# Nanobody variants against Mycoplasma genitalium cytidine deaminase

Target, cytidine deaminase from Mycoplasma genitalium: MKVNLEWIIKQLQMIVKRAYTPFSNFKVACMIIANNQTFFGVNIENSSFPVTLCAERSAIASMVTSGHRKIDYVFVYFNTKNKSNSPCGMCRQNLLEFSHQKTKLFCIDNDSSYKQFSIDELLMNGFKKS

Starting nanobody, numbered sequentially along the chain: EVQLVESGGGVVQPGGSLRLSCAASGFTISNSWMYWYRQAAGIERELIASINPLDITDYADSVKGRFTISRDNSENTMYLQMNSLRAEDTGLYYCVKNDIGPGFLEDAEHVWGQGTLVTVSS

This is the structural model for those sequences.
Amino acid sequence: MKVNLEWIIKQLQMIVKRAYTPFSNFKVACMIIANNQTFFGVNIENSSFPVTLCAERSAIASMVTSGHRKIDYVFVYFNTKNKSNSPCGMCRQNLLEFSHQKTKLFCIDNDSSYKQFSIDELLMNGFKKS
Amino acid sequence: EVQLVESGGGVVQPGGSLRLSCAASGFTISNSWMYWYRQAAGIERELIASINPLDITDYADSVKGRFTISRDNSENTMYLQMNSLRAEDTGLYYCVKNDIGPGFLEDAEHVWGQGTLVTVSS
């Protein structure tokens, strides 16, 4: 499947506005493609730091609730001026749980620049059960 | 079988309004990416409106403020409300479904309706 990143980024830029970030104003949106269906997530902050939900886990919850457990693509949009953003270790480990050899991750910065990661690159700091 | 059937096209004077309908069968529109395209004679098809599974809408600049995409999940039907119609809006209007968005042409499954003709003439 060829990915239309320009269109996906436009969608993520609209969706990211729904993020609940009263403490940091650091908004993130995630789109997951599984079984030719789309699932979304935004980060949801909490004043209790460990309760905060990242956009990736929010999207995974939607995917799993809908009966899908095999991620084909992940697009994460970081609405921040920082560059070279990527999922944190917790979110990366959650993505790995539902990933396969052809799973691709796109990390997209607010200027629409991006980096693509394969599952092997995600495994550098993760654990994956066979 | 997945099918889309457009209706509501016709002849209208400039400044007039039309409401197009797209009746869907074989899938549920509430969870789908839905689109309206139009094609004028001798021109490539133009994406004019989209609605995503979160009901977030987007429009081409040429129709923004005049056209409204919506859907009625209880009738499994998508609509395009077209107001302040202009001669350049003349064309064949298609409703389209695909799983992840427009432009996934090589591997994406696109379902097109047969189209409904809109003619804006003075």

Nothing here was measured; all structures and outcomes are computed predictions.

## Design 1: A108I

The binder's A108, in CDR3, had no stable contact with the target. With isoleucine there, the design ranked about level with the start, which remained the working design. I108 reached the target's loop residue N36, while binder P53 lost contact with target F40, so the gain and loss may have offset each other.

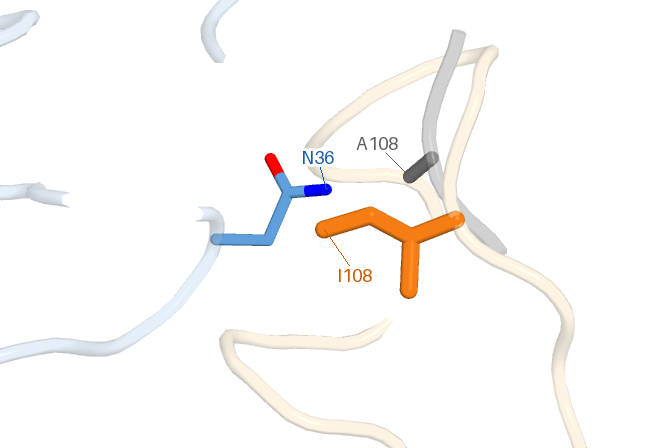
A108I beside target N36, with the old side chain in gray, the new one in orange and target residues in blue. These views use one predicted model apiece and draw its polar contacts as dashes; a bond that most other predictions lack is treated as absent in the text.

## Design 2: L54W

L54 in CDR2 lay against target I15 and F40, with a backbone hydrogen bond to R18. Its mutation to tryptophan was predicted to bind far worse. No reliable pose emerged, but a plausible reading is that the indole was too large for the space between the target's helix and strand.

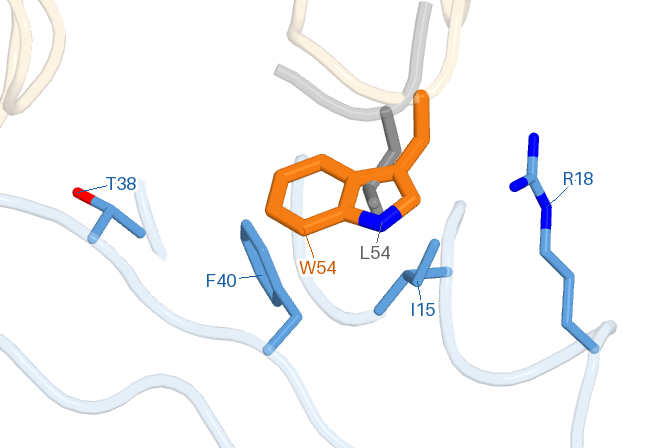
L54W with target I15, R18, T38 and F40.

## Design 3: G103T

Threonine replaced G103, a CDR3 residue that only grazed target N4. The mutation was computed to be probably unfavorable and was not kept.

T103 formed a main-chain hydrogen bond with N4 and met target I8, M31 and I33, while binder L105 engaged target K2 and V3. Elsewhere, binder W33, P53 and L54 lost their packing against target Q11, F40 and I15, respectively. A closer fit of CDR3 may have come at the expense of the other loops.

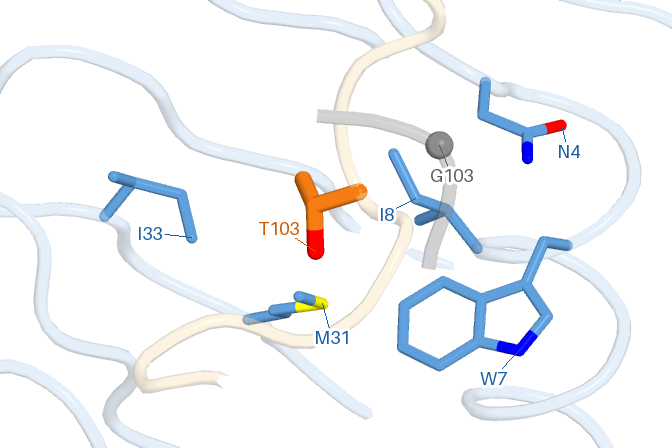
G103T near target N4, W7, I8, M31 and I33, with the old binder laid onto the new pose.

## Design 4: I100F

I100 in CDR3 rested against I33, on a target strand. The phenylalanine variant scored above the start and became the working design.

F100 kept that contact and extended to target M1 and N36, and binder S50 came to lie against target W7. The larger, flat side chain likely covered more of this surface while preserving the hydrophobic match to I33.

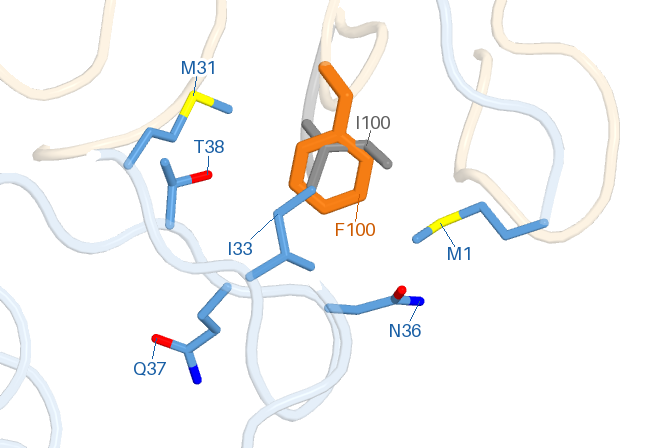
I100F among target M1, M31, I33, N36, Q37 and T38.

## Design 5: L54D, I56G and F100L

In CDR2, L54 had contacted target I15, R18 and F40, and I56 had lain along the target helix at M14, I15 and R18. F100 in CDR3 had covered target M1, I33 and N36. Changing them to aspartate, glycine and leucine gave a design that ranked far worse than the working design.

The complex could not be modelled with confidence. Placing a charge beside nonpolar residues while removing hydrophobic surface could account for this, although no single mutation can be blamed.

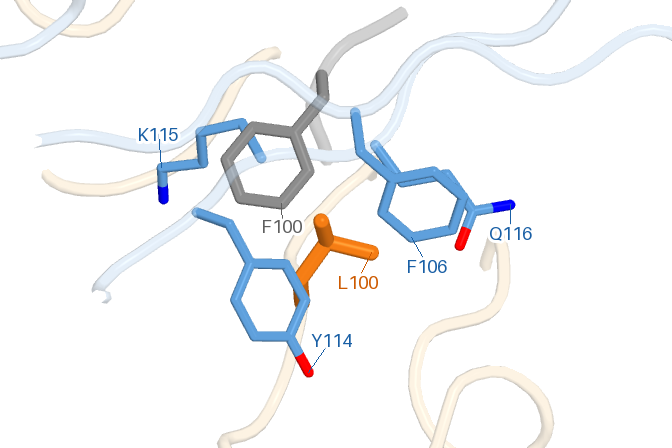
F100L with target F106, Y114, K115 and Q116, the old binder superimposed on the new pose.

## Design 6: W33F, I56V and E106Q

This design altered each CDR. W33 had sat among target W7, Q11, M31, T38 and F40, hydrogen bonding to T38. I56 had touched target M14, I15 and R18, and E106 had only brushed target M1 and K2. Together the mutations were expected to reduce affinity greatly. Without a dependable pose, the contacts offered no explanation, and the three effects could not be separated.

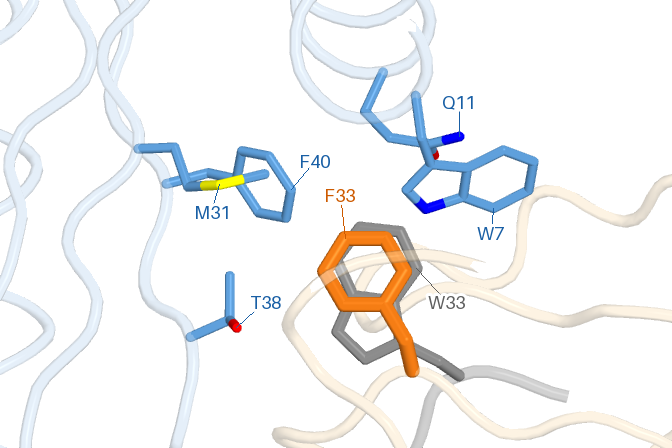
W33F with target W7, Q11, M31, T38 and F40.

## Design 7: S50V

S50 in CDR2 bordered the target's helical W7. Valine at this position scored far below the working design and left the binding mode uncertain. Valine branches close to the backbone and lacks a hydroxyl, so either crowding or the loss of a polar group may have mattered.

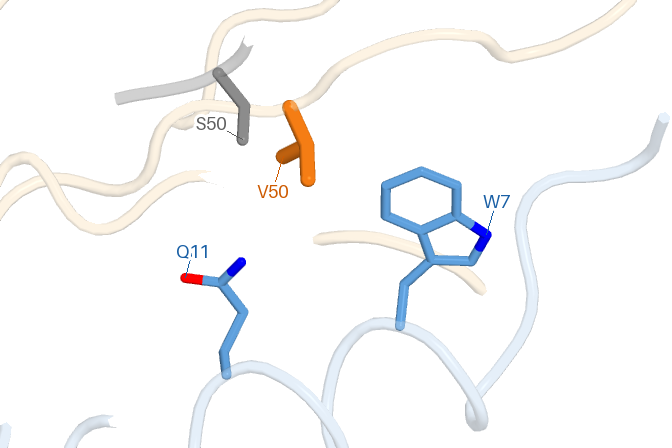
S50V next to target W7 and Q11.

## Design 8: S50W

The same serine beside target W7 was changed to tryptophan. The prediction was for much worse binding, with no trustworthy placement of the nanobody. Since both a modest and a very large hydrophobic replacement fared badly, the position seemed to need a small or polar residue.

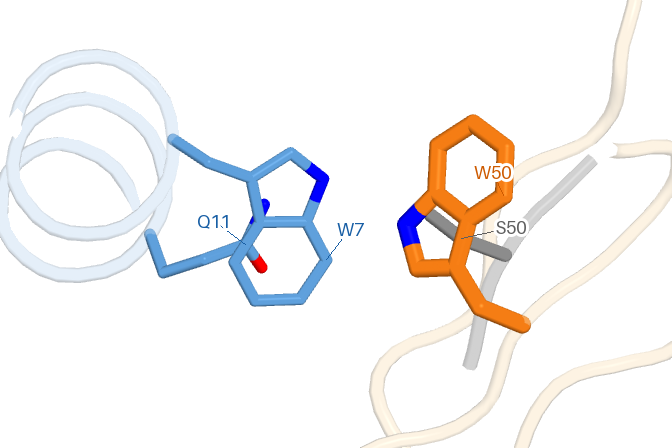
S50W next to target W7 and Q11.

## Design 9: Y35M

Methionine took the place of Y35, a CDR1 residue that also leaned on target W7. This was computed to be highly unfavorable. No clear pose resulted, but a flexible chain may have been a poor substitute for a rigid ring against the target's indole.

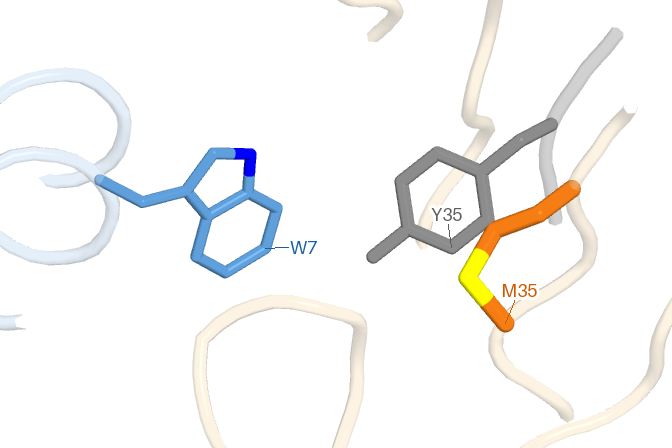
Y35M beside target W7.

## Design 10: W33F, E106Q and A108I

Of the binder residues mutated, only W33 had been firmly engaged, meeting target W7, Q11, M31 and F40 and hydrogen bonding to T38. E106 had skimmed target M1 and K2, and A108 had no lasting partner. The combination ranked worse than the working design.

F33 kept the same neighbors but lacked the ring NH needed for the hydrogen bond. I108 met target M1, and Q106 made no stable contact. The pose shifted, bringing binder T28 and N31 into hydrogen bonds with target Q37. Meanwhile, binder S50 and I56 parted from target W7 and I15, and L54 lost its backbone bond to target R18. These losses may have outweighed the gains.

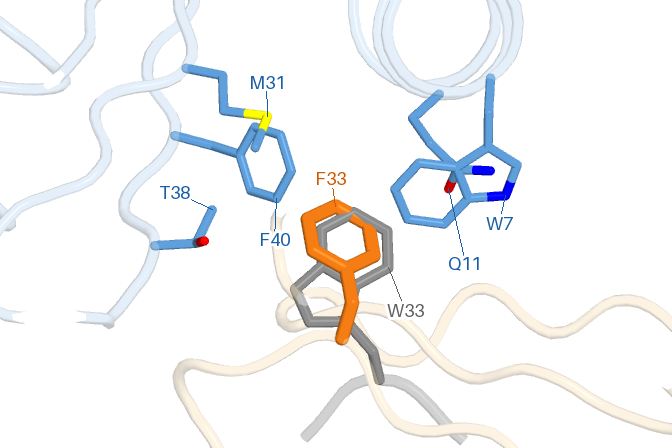
W33F surrounded by target W7, Q11, M31, T38 and F40.

## Design 11: Y35I, I56Y and D58Q

All three binder positions faced helical target residues: Y35 touched W7, I56 touched M14, I15 and R18, and D58 in CDR2 lay against M14 and formed a salt bridge with K10. The mutated design scored far below the working design.

Its pose was unresolved. Removing the ring at 35, adding bulk at 56 and neutralizing the charge at 58 were all possible causes.

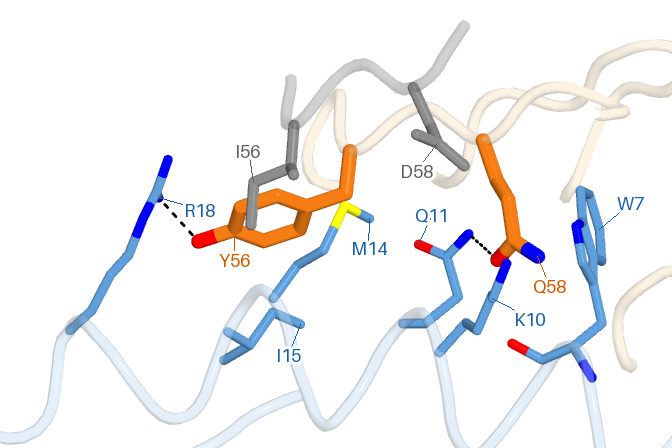
I56Y and D58Q with target W7, K10, Q11, M14, I15 and R18.

## Design 12: W33F, N98Q and A108I

W33 had occupied the target patch of W7, Q11, M31, T38 and F40, while N98 and A108 in CDR3 had no persistent target contacts. With these three mutations, the nanobody was predicted to bind far better, and it became the working design, with I100F retained.

F33 held the same patch without the T38 hydrogen bond, and both Q98 and I108 settled against target W7. In the shifted pose, binder T28 and N31 hydrogen bonded to target Q37. Binder Y35 and S50 left W7, and N52 lost its bond to target Q11.

CDR3 thus appeared to take over much of the packing around W7. Design 10 shared W33F and A108I, which suggests that the longer reach of Q98 mattered in this combination. That design also carried E106Q, however, so the comparison did not isolate N98Q.

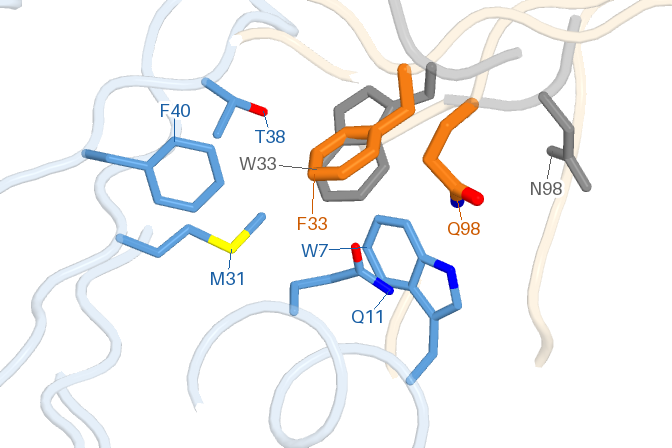
W33F and N98Q with target W7, Q11, M31, T38 and F40.

## Design 13: I56V, D107G and E109T

By this point binder I56 touched only target M14, and the acidic CDR3 residues D107 and E109 had no regular partners on the target. Mutating all three was computed to be roughly neutral, and the working design stayed as it was.

V56 barely reached target M14 and R18, and binder F104 and E106 lost contact with target I33 and M1, respectively. The two charges and the extra carbon at 56 seemed to contribute little in this pose, unless their effects cancelled.

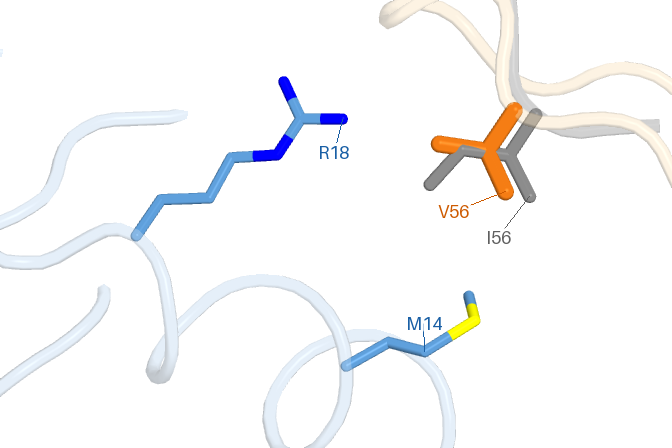
I56V near target M14 and R18.

## Design 14: T28N, N31T and F104N

In CDR1, T28 and N31 had both hydrogen bonded to target Q37. N31 had also lain against target Q37 and F39 and paired its backbone with that of T38. F104 in CDR3 had rested on target I33 and F75. A large reduction in affinity was expected from these mutations.

T31 preserved the contacts of N31 and added a bond to T38, but N28 scarcely reached Q37. N104 exchanged hydrophobic packing for a backbone hydrogen bond to target Y73. As the pose moved, binder Q98 and F100 left target W7 and K97 lost a bond to target N36, while binder Y35 returned to W7 and Y37 met target M1. Weaker anchoring at 28 and 104 was a plausible cause, though neither was tested alone.

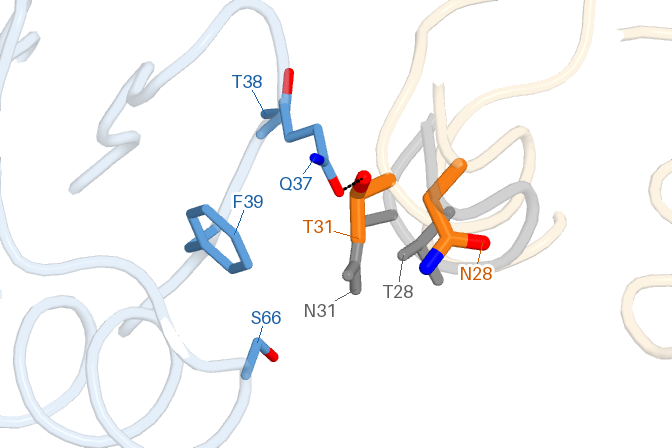
N31T and T28N with target Q37, T38, F39 and S66.

## Design 15: F33N

Asparagine replaced binder F33, whose ring sat among target W7, Q11, M31, T38 and F40. The design ranked far worse and had no convincing pose. A small polar amide probably could not fill this largely nonpolar site as phenylalanine or tryptophan had.

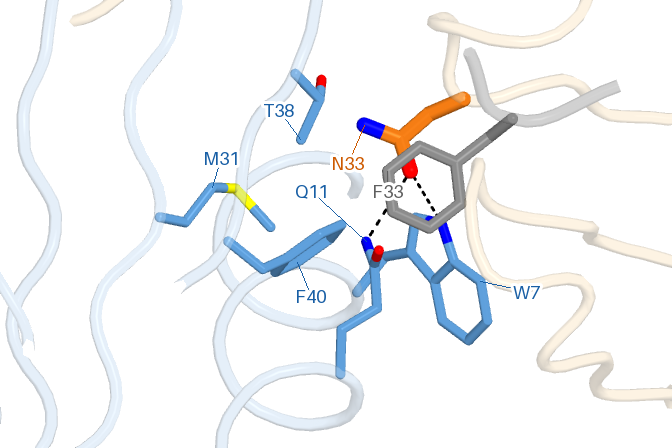
F33N among target W7, Q11, M31, T38 and F40.

## Design 16: P53Q

P53 in CDR2 lay against the target strand at T38 and F40. Glutamine here was computed to be strongly unfavorable.

Q53 still touched F40 and hydrogen bonded to T38, and binder N31, Y35 and N52 gained bonds to target T38, W7 and Q11. However, binder L54 and F100 lost their packing against target F40 and M31. The added hydrogen bonds apparently did not repay the lost nonpolar contact, and proline's rigidity may also have helped shape the loop.

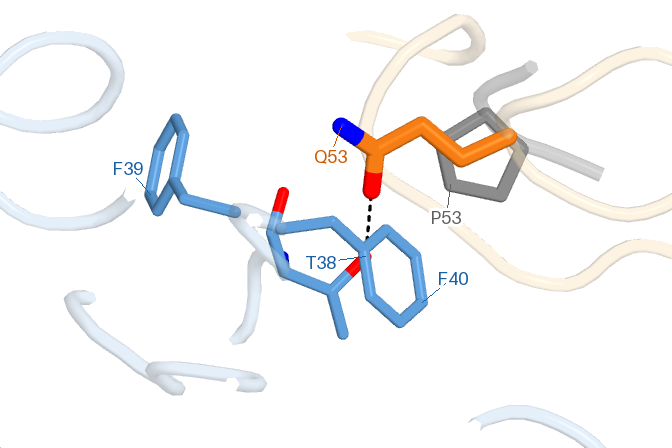
P53Q beside target T38, F39 and F40.

## Design 17: E106Q

E106 in CDR3, which lay against target M1, was changed to its neutral amide counterpart. The design scored slightly above the working design and replaced it. Q106 touched M1 just as the glutamate had, so the contacts did not explain the small gain.

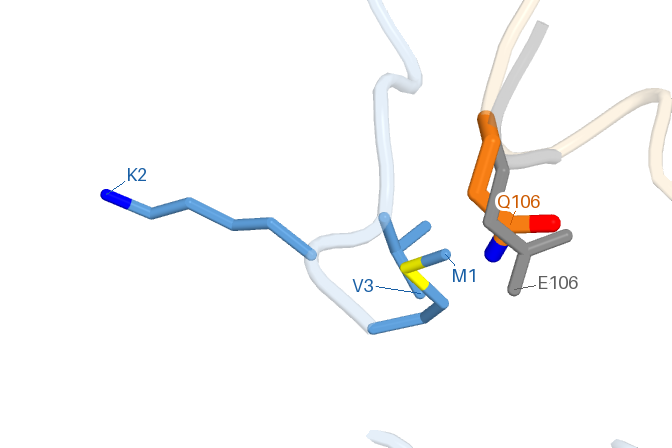
E106Q near target M1, K2 and V3.

## Final design: W33F, N98Q, I100F, E106Q and A108I

Design 17 ranked best overall. It was predicted to bind far better than the start, with a confidently modelled interface.

Final sequence: EVQLVESGGGVVQPGGSLRLSCAASGFTISNSFMYWYRQAAGIERELIASINPLDITDYADSVKGRFTISRDNSENTMYLQMNSLRAEDTGLYYCVKQDFGPGFLQDIEHVWGQGTLVTVSS

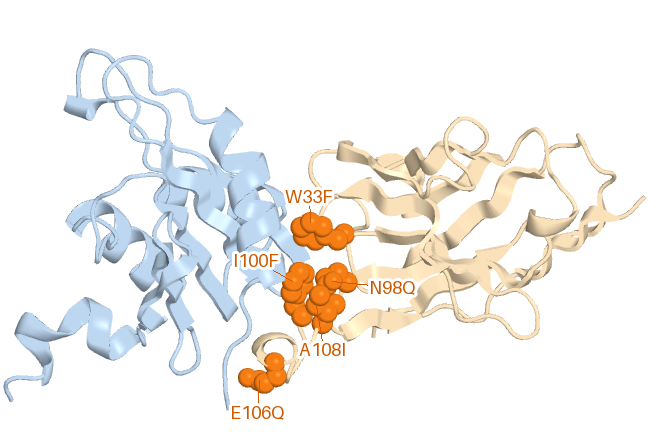
The whole final complex, with the target in pale blue, the binder in pale orange and side chains that differ from the start as orange spheres.

## What the predictions favored

The predictions favored aromatic side chains at binder positions 33 and 100, against the target surface formed by W7, M31, I33 and F40. Phenylalanine outranked isoleucine at 100, whereas its success at 33 came only alongside Q98 and I108, both lying against target W7. In CDR2, proline at 53 and a medium-sized hydrophobe at 54 suited the area around target F40.

Around this core, the best models used polar binder residues for hydrogen bonds: T28 and N31 to target Q37, and K97 and D99 to target N36. The binder's hydrophobic F104 and L105 covered target Y73 and F75. These roles rested mainly on modelled contacts, since none was tested by a single mutation. Glutamine was slightly preferred at binder position 106 in the final pose.

The predictions argued against a small polar residue at 33, glutamine at 53, a bulky ring at 54, and giving up the contacts of T28 and F104 together. While binder Y35 and S50 flanked target W7, replacing the tyrosine ring or enlarging the serine was also strongly disfavored. Extra hydrogen bonds were a poor guide to predicted affinity when hydrophobic packing was lost in exchange.